The target is a DUF4411 family protein from Bifidobacterium.

Target sequence: MSDLFLLDSDIFISSYRTHHPFSYKEFHSFWRWLEKLASDGKVRLLDSVYKEITRKNSKGQIDELGQWAEAIFSERQISHKTDEIGAAYVQVQDYLATCGCYRSVSYAQWEPEDKADPWLIAAAKVLHATIVTNEQAVKPTPNQPLKKEPKIPDVAEALGVHTMGLREFYDASGGLTRRAYPIQPAL

Starting minibinder sequence: DDDDDDDRDRVFSFFLAGVRLYRRFFSRLNEDDSSDDDDEAVYRRFSRSFERFVFELKFDYEDKASERLRRVIRELIEKIREALEELRERIRRR

Modelled complex:
Amino acid sequence: MSDLFLLDSDIFISSYRTHHPFSYKEFHSFWRWLEKLASDGKVRLLDSVYKEITRKNSKGQIDELGQWAEAIFSERQISHKTDEIGAAYVQVQDYLATCGCYRSVSYAQWEPEDKADPWLIAAAKVLHATIVTNEQAVKPTPNQPLKKEPKIPDVAEALGVHTMGLREFYDASGGLTRRAYPIQPAL
Amino acid sequence: DDDDDDDRDRVFSFFLAGVRLYRRFFSRLNEDDSSDDDDEAVYRRFSRSFERFVFELKFDYEDKASERLRRVIRELIEKIREALEELRERIRRR
């Protein structure tokens, strides 16, 4: 489905820090808009992303963002443990290893199973979904291979996966939903 | 009895071990290290790990893996074999 979106975890975490989703009313429309998109099947979470935003602190407590995500997405996760996503994950890892654009210290950062980024690209490829991320492309080349962590937009493009930033996503989905809640304080 | 879910998880973990093995081989191959580390010792270690992986596939996991996942694992094995051959050729050129 060309209108399915997979959000990286930083979209939620950065928005929570900046917008305070359960603070006063001026920020409710952003989180209610995401709830609507989730209920319409337009947004789902990769299980790795869900796990990251619902993680518990040392006292076993989930913060407000995690409580919201659990209420909305506990039954709307995508498991990375499917044969199709596993096959696409190999394509991601093979690209990183062989394209010549990344030093080993760079792509080693995408080795752990709990690192969501390569799984996010693999899942989006299988599902024909668009990734929403504010990461900025750096466009490494074999003449200047990247030593720092790979960026989702660069690797996704190489795998034929579309990405967009949060502003672009809001504009595109606001045009689709028309019912995004306004951001206004109550009097 | 949920042996199928356990088998799926074990096969998937085994598959990921193959991906990690491939990446570590290719990481070593890309280092092009001139330190004269014992490249033959590295090759023997990687060859042993690869042979163990192939053995475990055939005797522990192949009949538990789906046809699609078996195909992906076989492709991964070919990529690892090619990486090992490249490392062997580097040793020979030195």

All the structures and effects discussed here come from computation, and none from experiment.

Q: Is S66R a neutral change as far as binding goes?

A: Yes, it is predicted to be neutral. S66, in a binder loop, hydrogen-bonds to the target's D83. Arginine only grazes that aspartate, despite its opposite charge, while the binder's L69 now rests against it. The serine's bond seems dispensable, and the starting design stays.

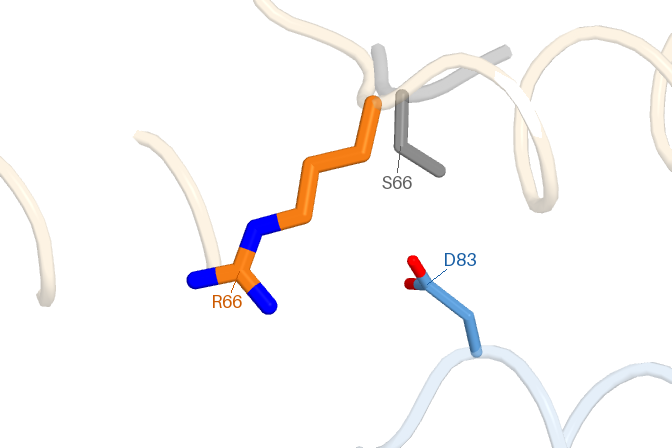
S66R beside the target's D83, with the old side chain in gray, the new one in orange and target residues in blue. Throughout, dashed lines are the polar contacts of just the one model drawn; the text goes by what most predictions agree on, which may be fewer bonds.

Q: What happens to affinity for the target when S27G is introduced?

A: Predicted affinity holds steady. Position 27, in the binder's first helix, trades a hydrogen bond to the target's S104 for a backbone bond to its Y107. The binder's R23 gains a salt bridge to target E111, while its F26 and K79 lose packing on target A97 and D94, respectively. These shifts may cancel, and the substitution is not kept.

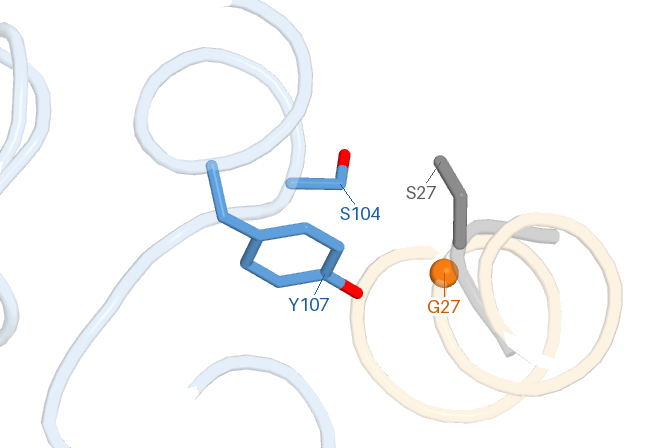
S27G with the target's S104 and Y107.

Q: Does the R20K mutant lose or gain affinity relative to the best design so far?

A: Neither, according to the prediction. Arginine and lysine at this first-helix position both lie against the target's E111. Each offers a long, positively charged side chain, which probably makes them interchangeable here. R20 stays.

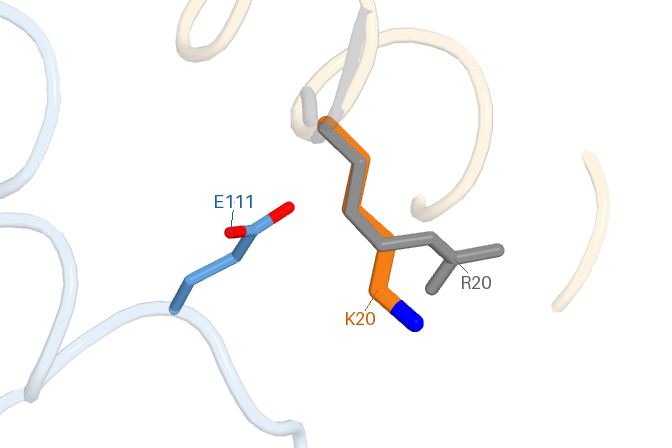
R20K next to the target's E111.

Q: Is V19I likely to make the binder stickier toward the target?

A: No, it is expected to be less sticky. V19, in the first helix, sits against the target's Q93, and isoleucine reaches Y89 and V90 as well. More contact need not mean a better fit: the extra methyl group may crowd a spot that valine already fills. Valine is retained.

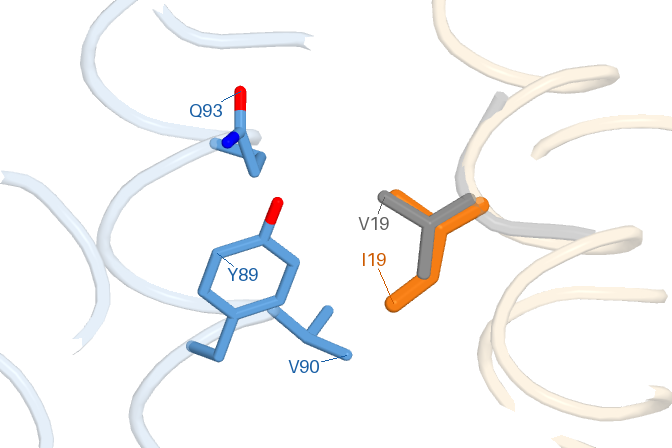
V19I among the target's Y89, V90 and Q93.

Q: What consequence does F15R have for binding?

A: Modelled binding becomes much weaker. The ring of F15, on the first helix, covers the target's G86 and V90, and with arginine no reliable bound arrangement emerges. Glycine has no side chain, so it leaves a flat stretch of helix that suits a nonpolar ring and probably offers little to a charged group. The mutant is dropped.

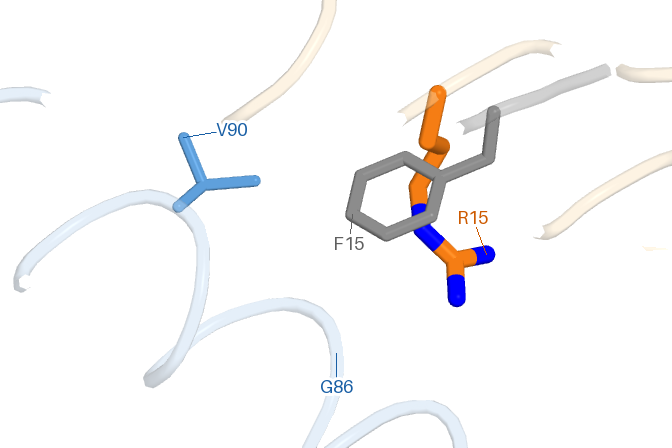
F15R by the target's G86 and V90.

Q: Tighter or looser binding after F12L?

A: Far looser, in the prediction. F12, also in the first helix, nestles among the target's H80, K81, G86 and W119. With leucine, the binder can no longer be placed with confidence. Leucine is hydrophobic too, so the site appears to need the size or flat face of an aromatic ring. The starting design stands.

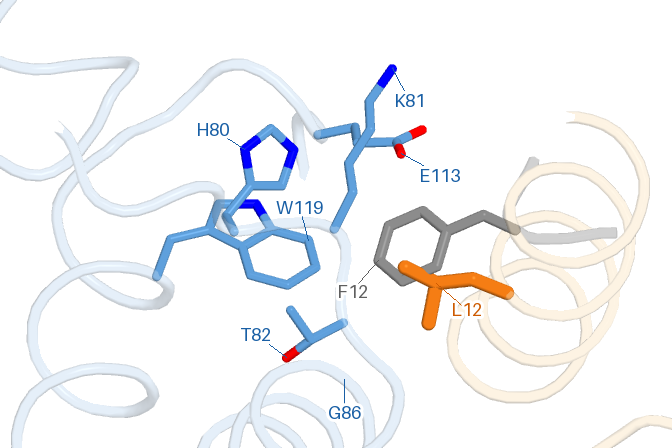
F12L amid the target's H80, K81, T82, G86, E113 and W119.

Q: Is L16A neutral for binding?

A: No, it is predicted to be highly detrimental. L16, one helical turn beyond position 12, fits against the target's Y89, E113 and W119. The alanine mutant has no dependable docked structure, plausibly because a lone methyl group leaves a gap beside the target's aromatic rings. Leucine remains.

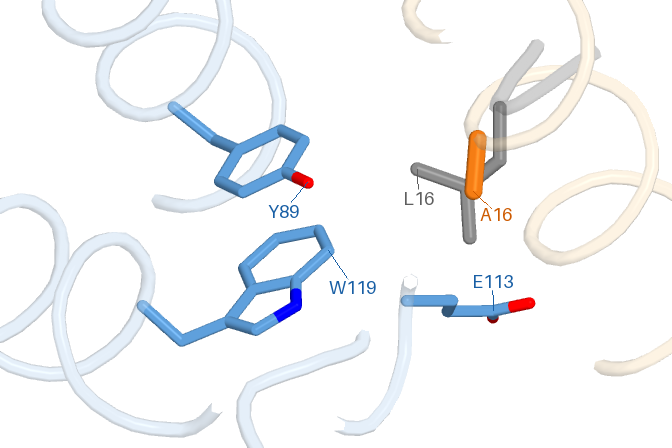
L16A with the target's Y89, E113 and W119.

Q: How does affinity respond when Y22D is introduced?

A: Computed affinity falls sharply. Y22, on the first helix, hydrogen-bonds to the target's D94, and with aspartate the position of the binder becomes uncertain. Losing the tyrosine's reach, ring and hydrogen-bond donor is a likely cause, and a negative charge near D94 could add to the harm. Y22 is kept.

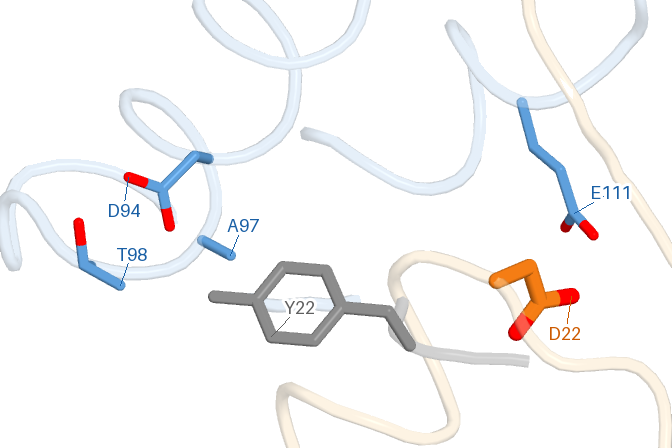
Y22D laid onto the earlier design's pose, with the target's D94, A97, T98 and E111.

Q: Does the R24M mutant lose or gain affinity against the best design so far?

A: Neither gain nor loss is predicted. R24, in the first helix, merely brushes the target's E111, and methionine makes no lasting contact. A charge on the fringe of the interface apparently contributes little. The substitution is left behind.

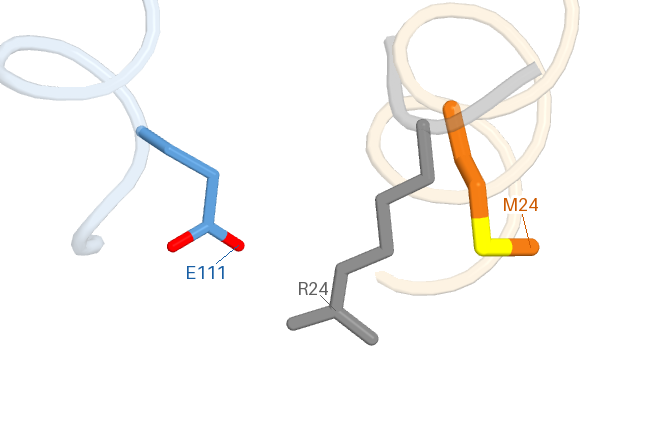
R24M near the target's E111.

Q: Is R68D likely to make the binder stickier?

A: No, the prediction is that it becomes less sticky. R68, in the binder's third helix, lies across the target's D83 and E84 and forms a salt bridge with E84. Aspartate still touches D83, but brings a negative charge close to both acids. Attraction has presumably turned into repulsion, and arginine stays.

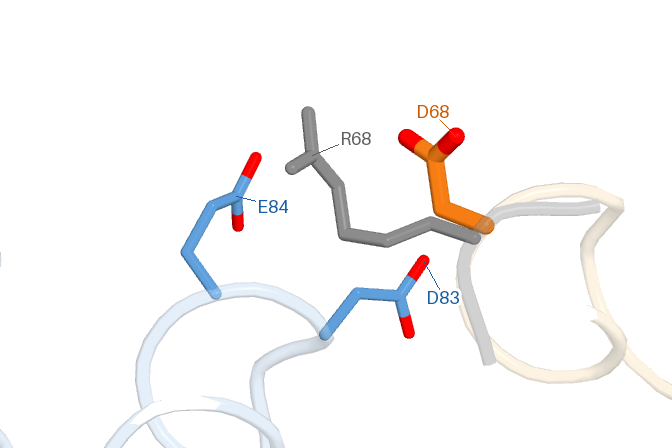
R68D opposite the target's D83 and E84.

Q: What does F12W do to binding?

A: Binding is predicted to become stronger. Tryptophan keeps phenylalanine's packing against the target's H80, K81, G86 and W119, and adds a hydrogen bond to its E113. Elsewhere, the binder's R68 loses its salt bridge to target E84, and its K79 no longer packs on target D94. The larger ring and its NH donor seem to outweigh those losses, consistent with the aromatic preference suggested by leucine. This mutant becomes the best design so far, and F12W is carried forward.

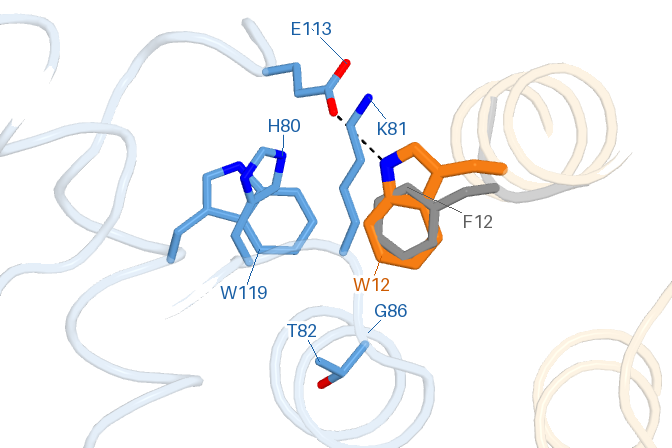
F12W amid the target's H80, K81, T82, G86, E113 and W119.

Q: Tighter or looser binding after F15H?

A: Much looser, as modelled. Histidine replaces the phenylalanine lying over the target's G86 and V90, and no convincing complex results. It is aromatic, but smaller and more polar. Taken with the arginine mutant, this suggests that the patch needs a nonpolar partner and that a ring alone is not enough. F15 remains.

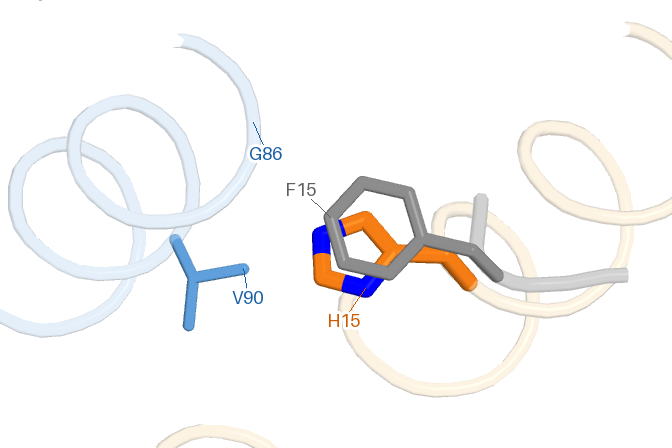
F15H by the target's G86 and V90.

Q: As far as binding goes, is E31Y neutral?

A: Yes, the prediction is neutral. In the best design so far, E31 of the first helix hydrogen-bonds to the target's S104, whereas tyrosine finds no steady partner. The binder's D32 settles against S104 and its R68 regains the salt bridge to target E84, while its N30 loses a bond to the backbone of target A97. This edge seems able to rearrange at little cost. The substitution is not adopted.

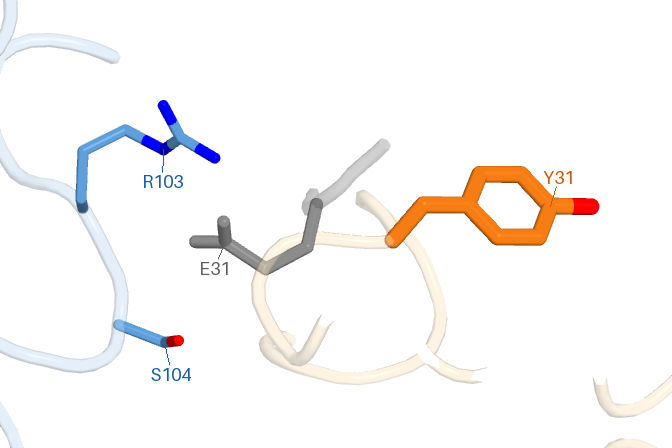
E31Y near the target's R103 and S104.

Q: What happens to affinity when F26R is introduced?

A: Predicted affinity rises. F26, in the first helix, leans on the target's A97 and T98, and arginine keeps only the contact with A97. Meanwhile the binder's N30 gains a hydrogen bond to target Y107, and its K79 packs on target D94 again. Arginine's own contacts do not explain the gain, though a flexible side chain may let its neighbours settle better. F26R joins F12W in the best design so far.

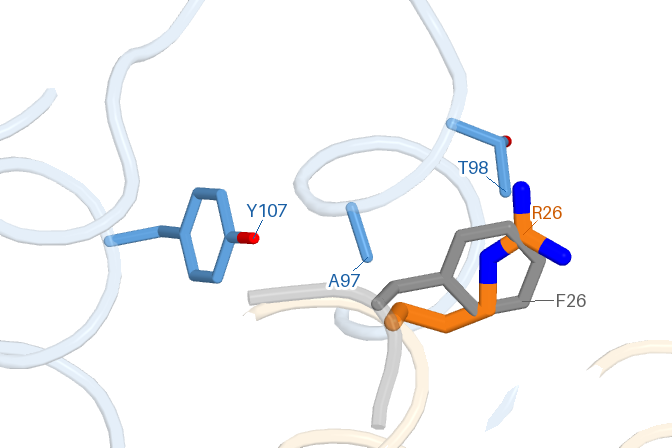
F26R with the target's A97, T98 and Y107.

Q: In this new background, does the R20K mutant lose or gain affinity?

A: Again, neither is predicted. Lysine lies against the target's E111 as arginine does, and this time also forms a salt bridge with it. The extra pairing brings no clear benefit, perhaps because water competes for both charges. R20 is retained.

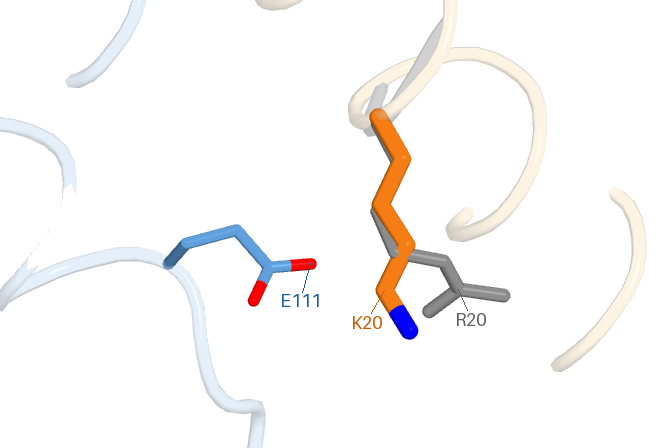
R20K alongside the target's E111.

Q: Is E31L likely to make the binder stickier toward the target?

A: No, predicted binding is about the same. The binder's E31 now only skims the target's S104, and leucine holds no stable contact. As with tyrosine, the position seems too peripheral for a hydrophobic side chain to help. Glutamate stays.

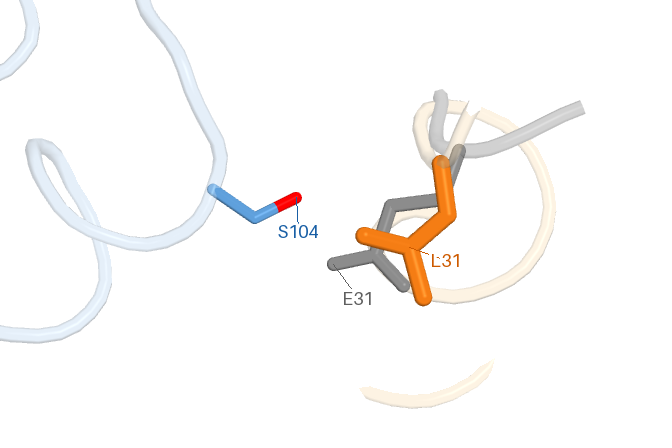
E31L near the target's S104.

Q: What consequence does Y22K have for binding?

A: It is predicted to become far weaker. The binder's Y22 both hydrogen-bonds to the target's D94 and packs against it, and lysine substitutes a salt bridge. The binder's R23 also loses its packing on target Q93 and its bond to the backbone of target Y107, while its K79 comes away from target V90. Since both aspartate and lysine fare badly, the tyrosine's shape probably matters more than charge, perhaps by supporting the contacts around it. The mutant is set aside.

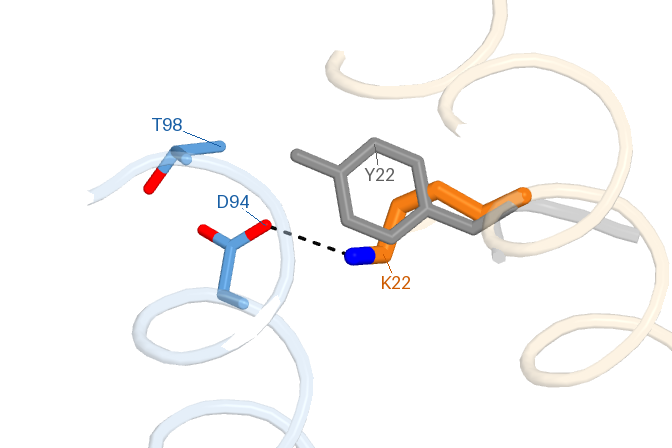
Y22K with the target's D94 and T98.

The best design overall is F12W+F26R. It has a confidently modelled interface and is predicted to bind far better than the starting design.

Final sequence: DDDDDDDRDRVWSFFLAGVRLYRRFRSRLNEDDSSDDDDEAVYRRFSRSFERFVFELKFDYEDKASERLRRVIRELIEKIREALEELRERIRRR

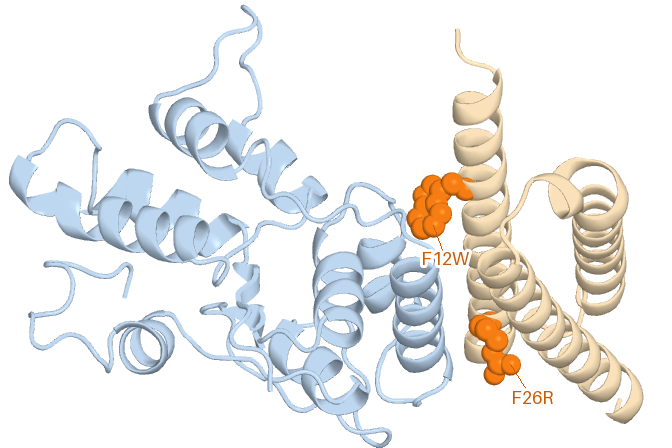
The whole final complex, with the target in pale blue, the binder in pale orange and the side chains that differ from the start as orange spheres.

For this target, the predictions favor an interface carried by the binder's first helix. Position 12 wants a large aromatic, with tryptophan the best of those tried, packed among the target's H80, K81, G86 and W119 and bonded to its E113. Position 15 wants a nonpolar ring over target G86 and V90, position 16 the bulk of leucine against target W119, and position 22 a tyrosine bonded to target D94. Valine suits position 19, and arginine does better than phenylalanine at 26. The binder's R23 reaches target Q93, Y107 and E111, although no substitution tests its importance.

On the third helix, the predictions favor a positive charge at 68, facing the target's D83 and E84. Binder positions 20, 24, 27, 31 and 66 tolerate the substitutions tried without benefiting from them. The changes to avoid are smaller side chains at 12 or 16, polar ones at 15, extra bulk at 19, a charged replacement for the tyrosine at 22, and an acid at 68.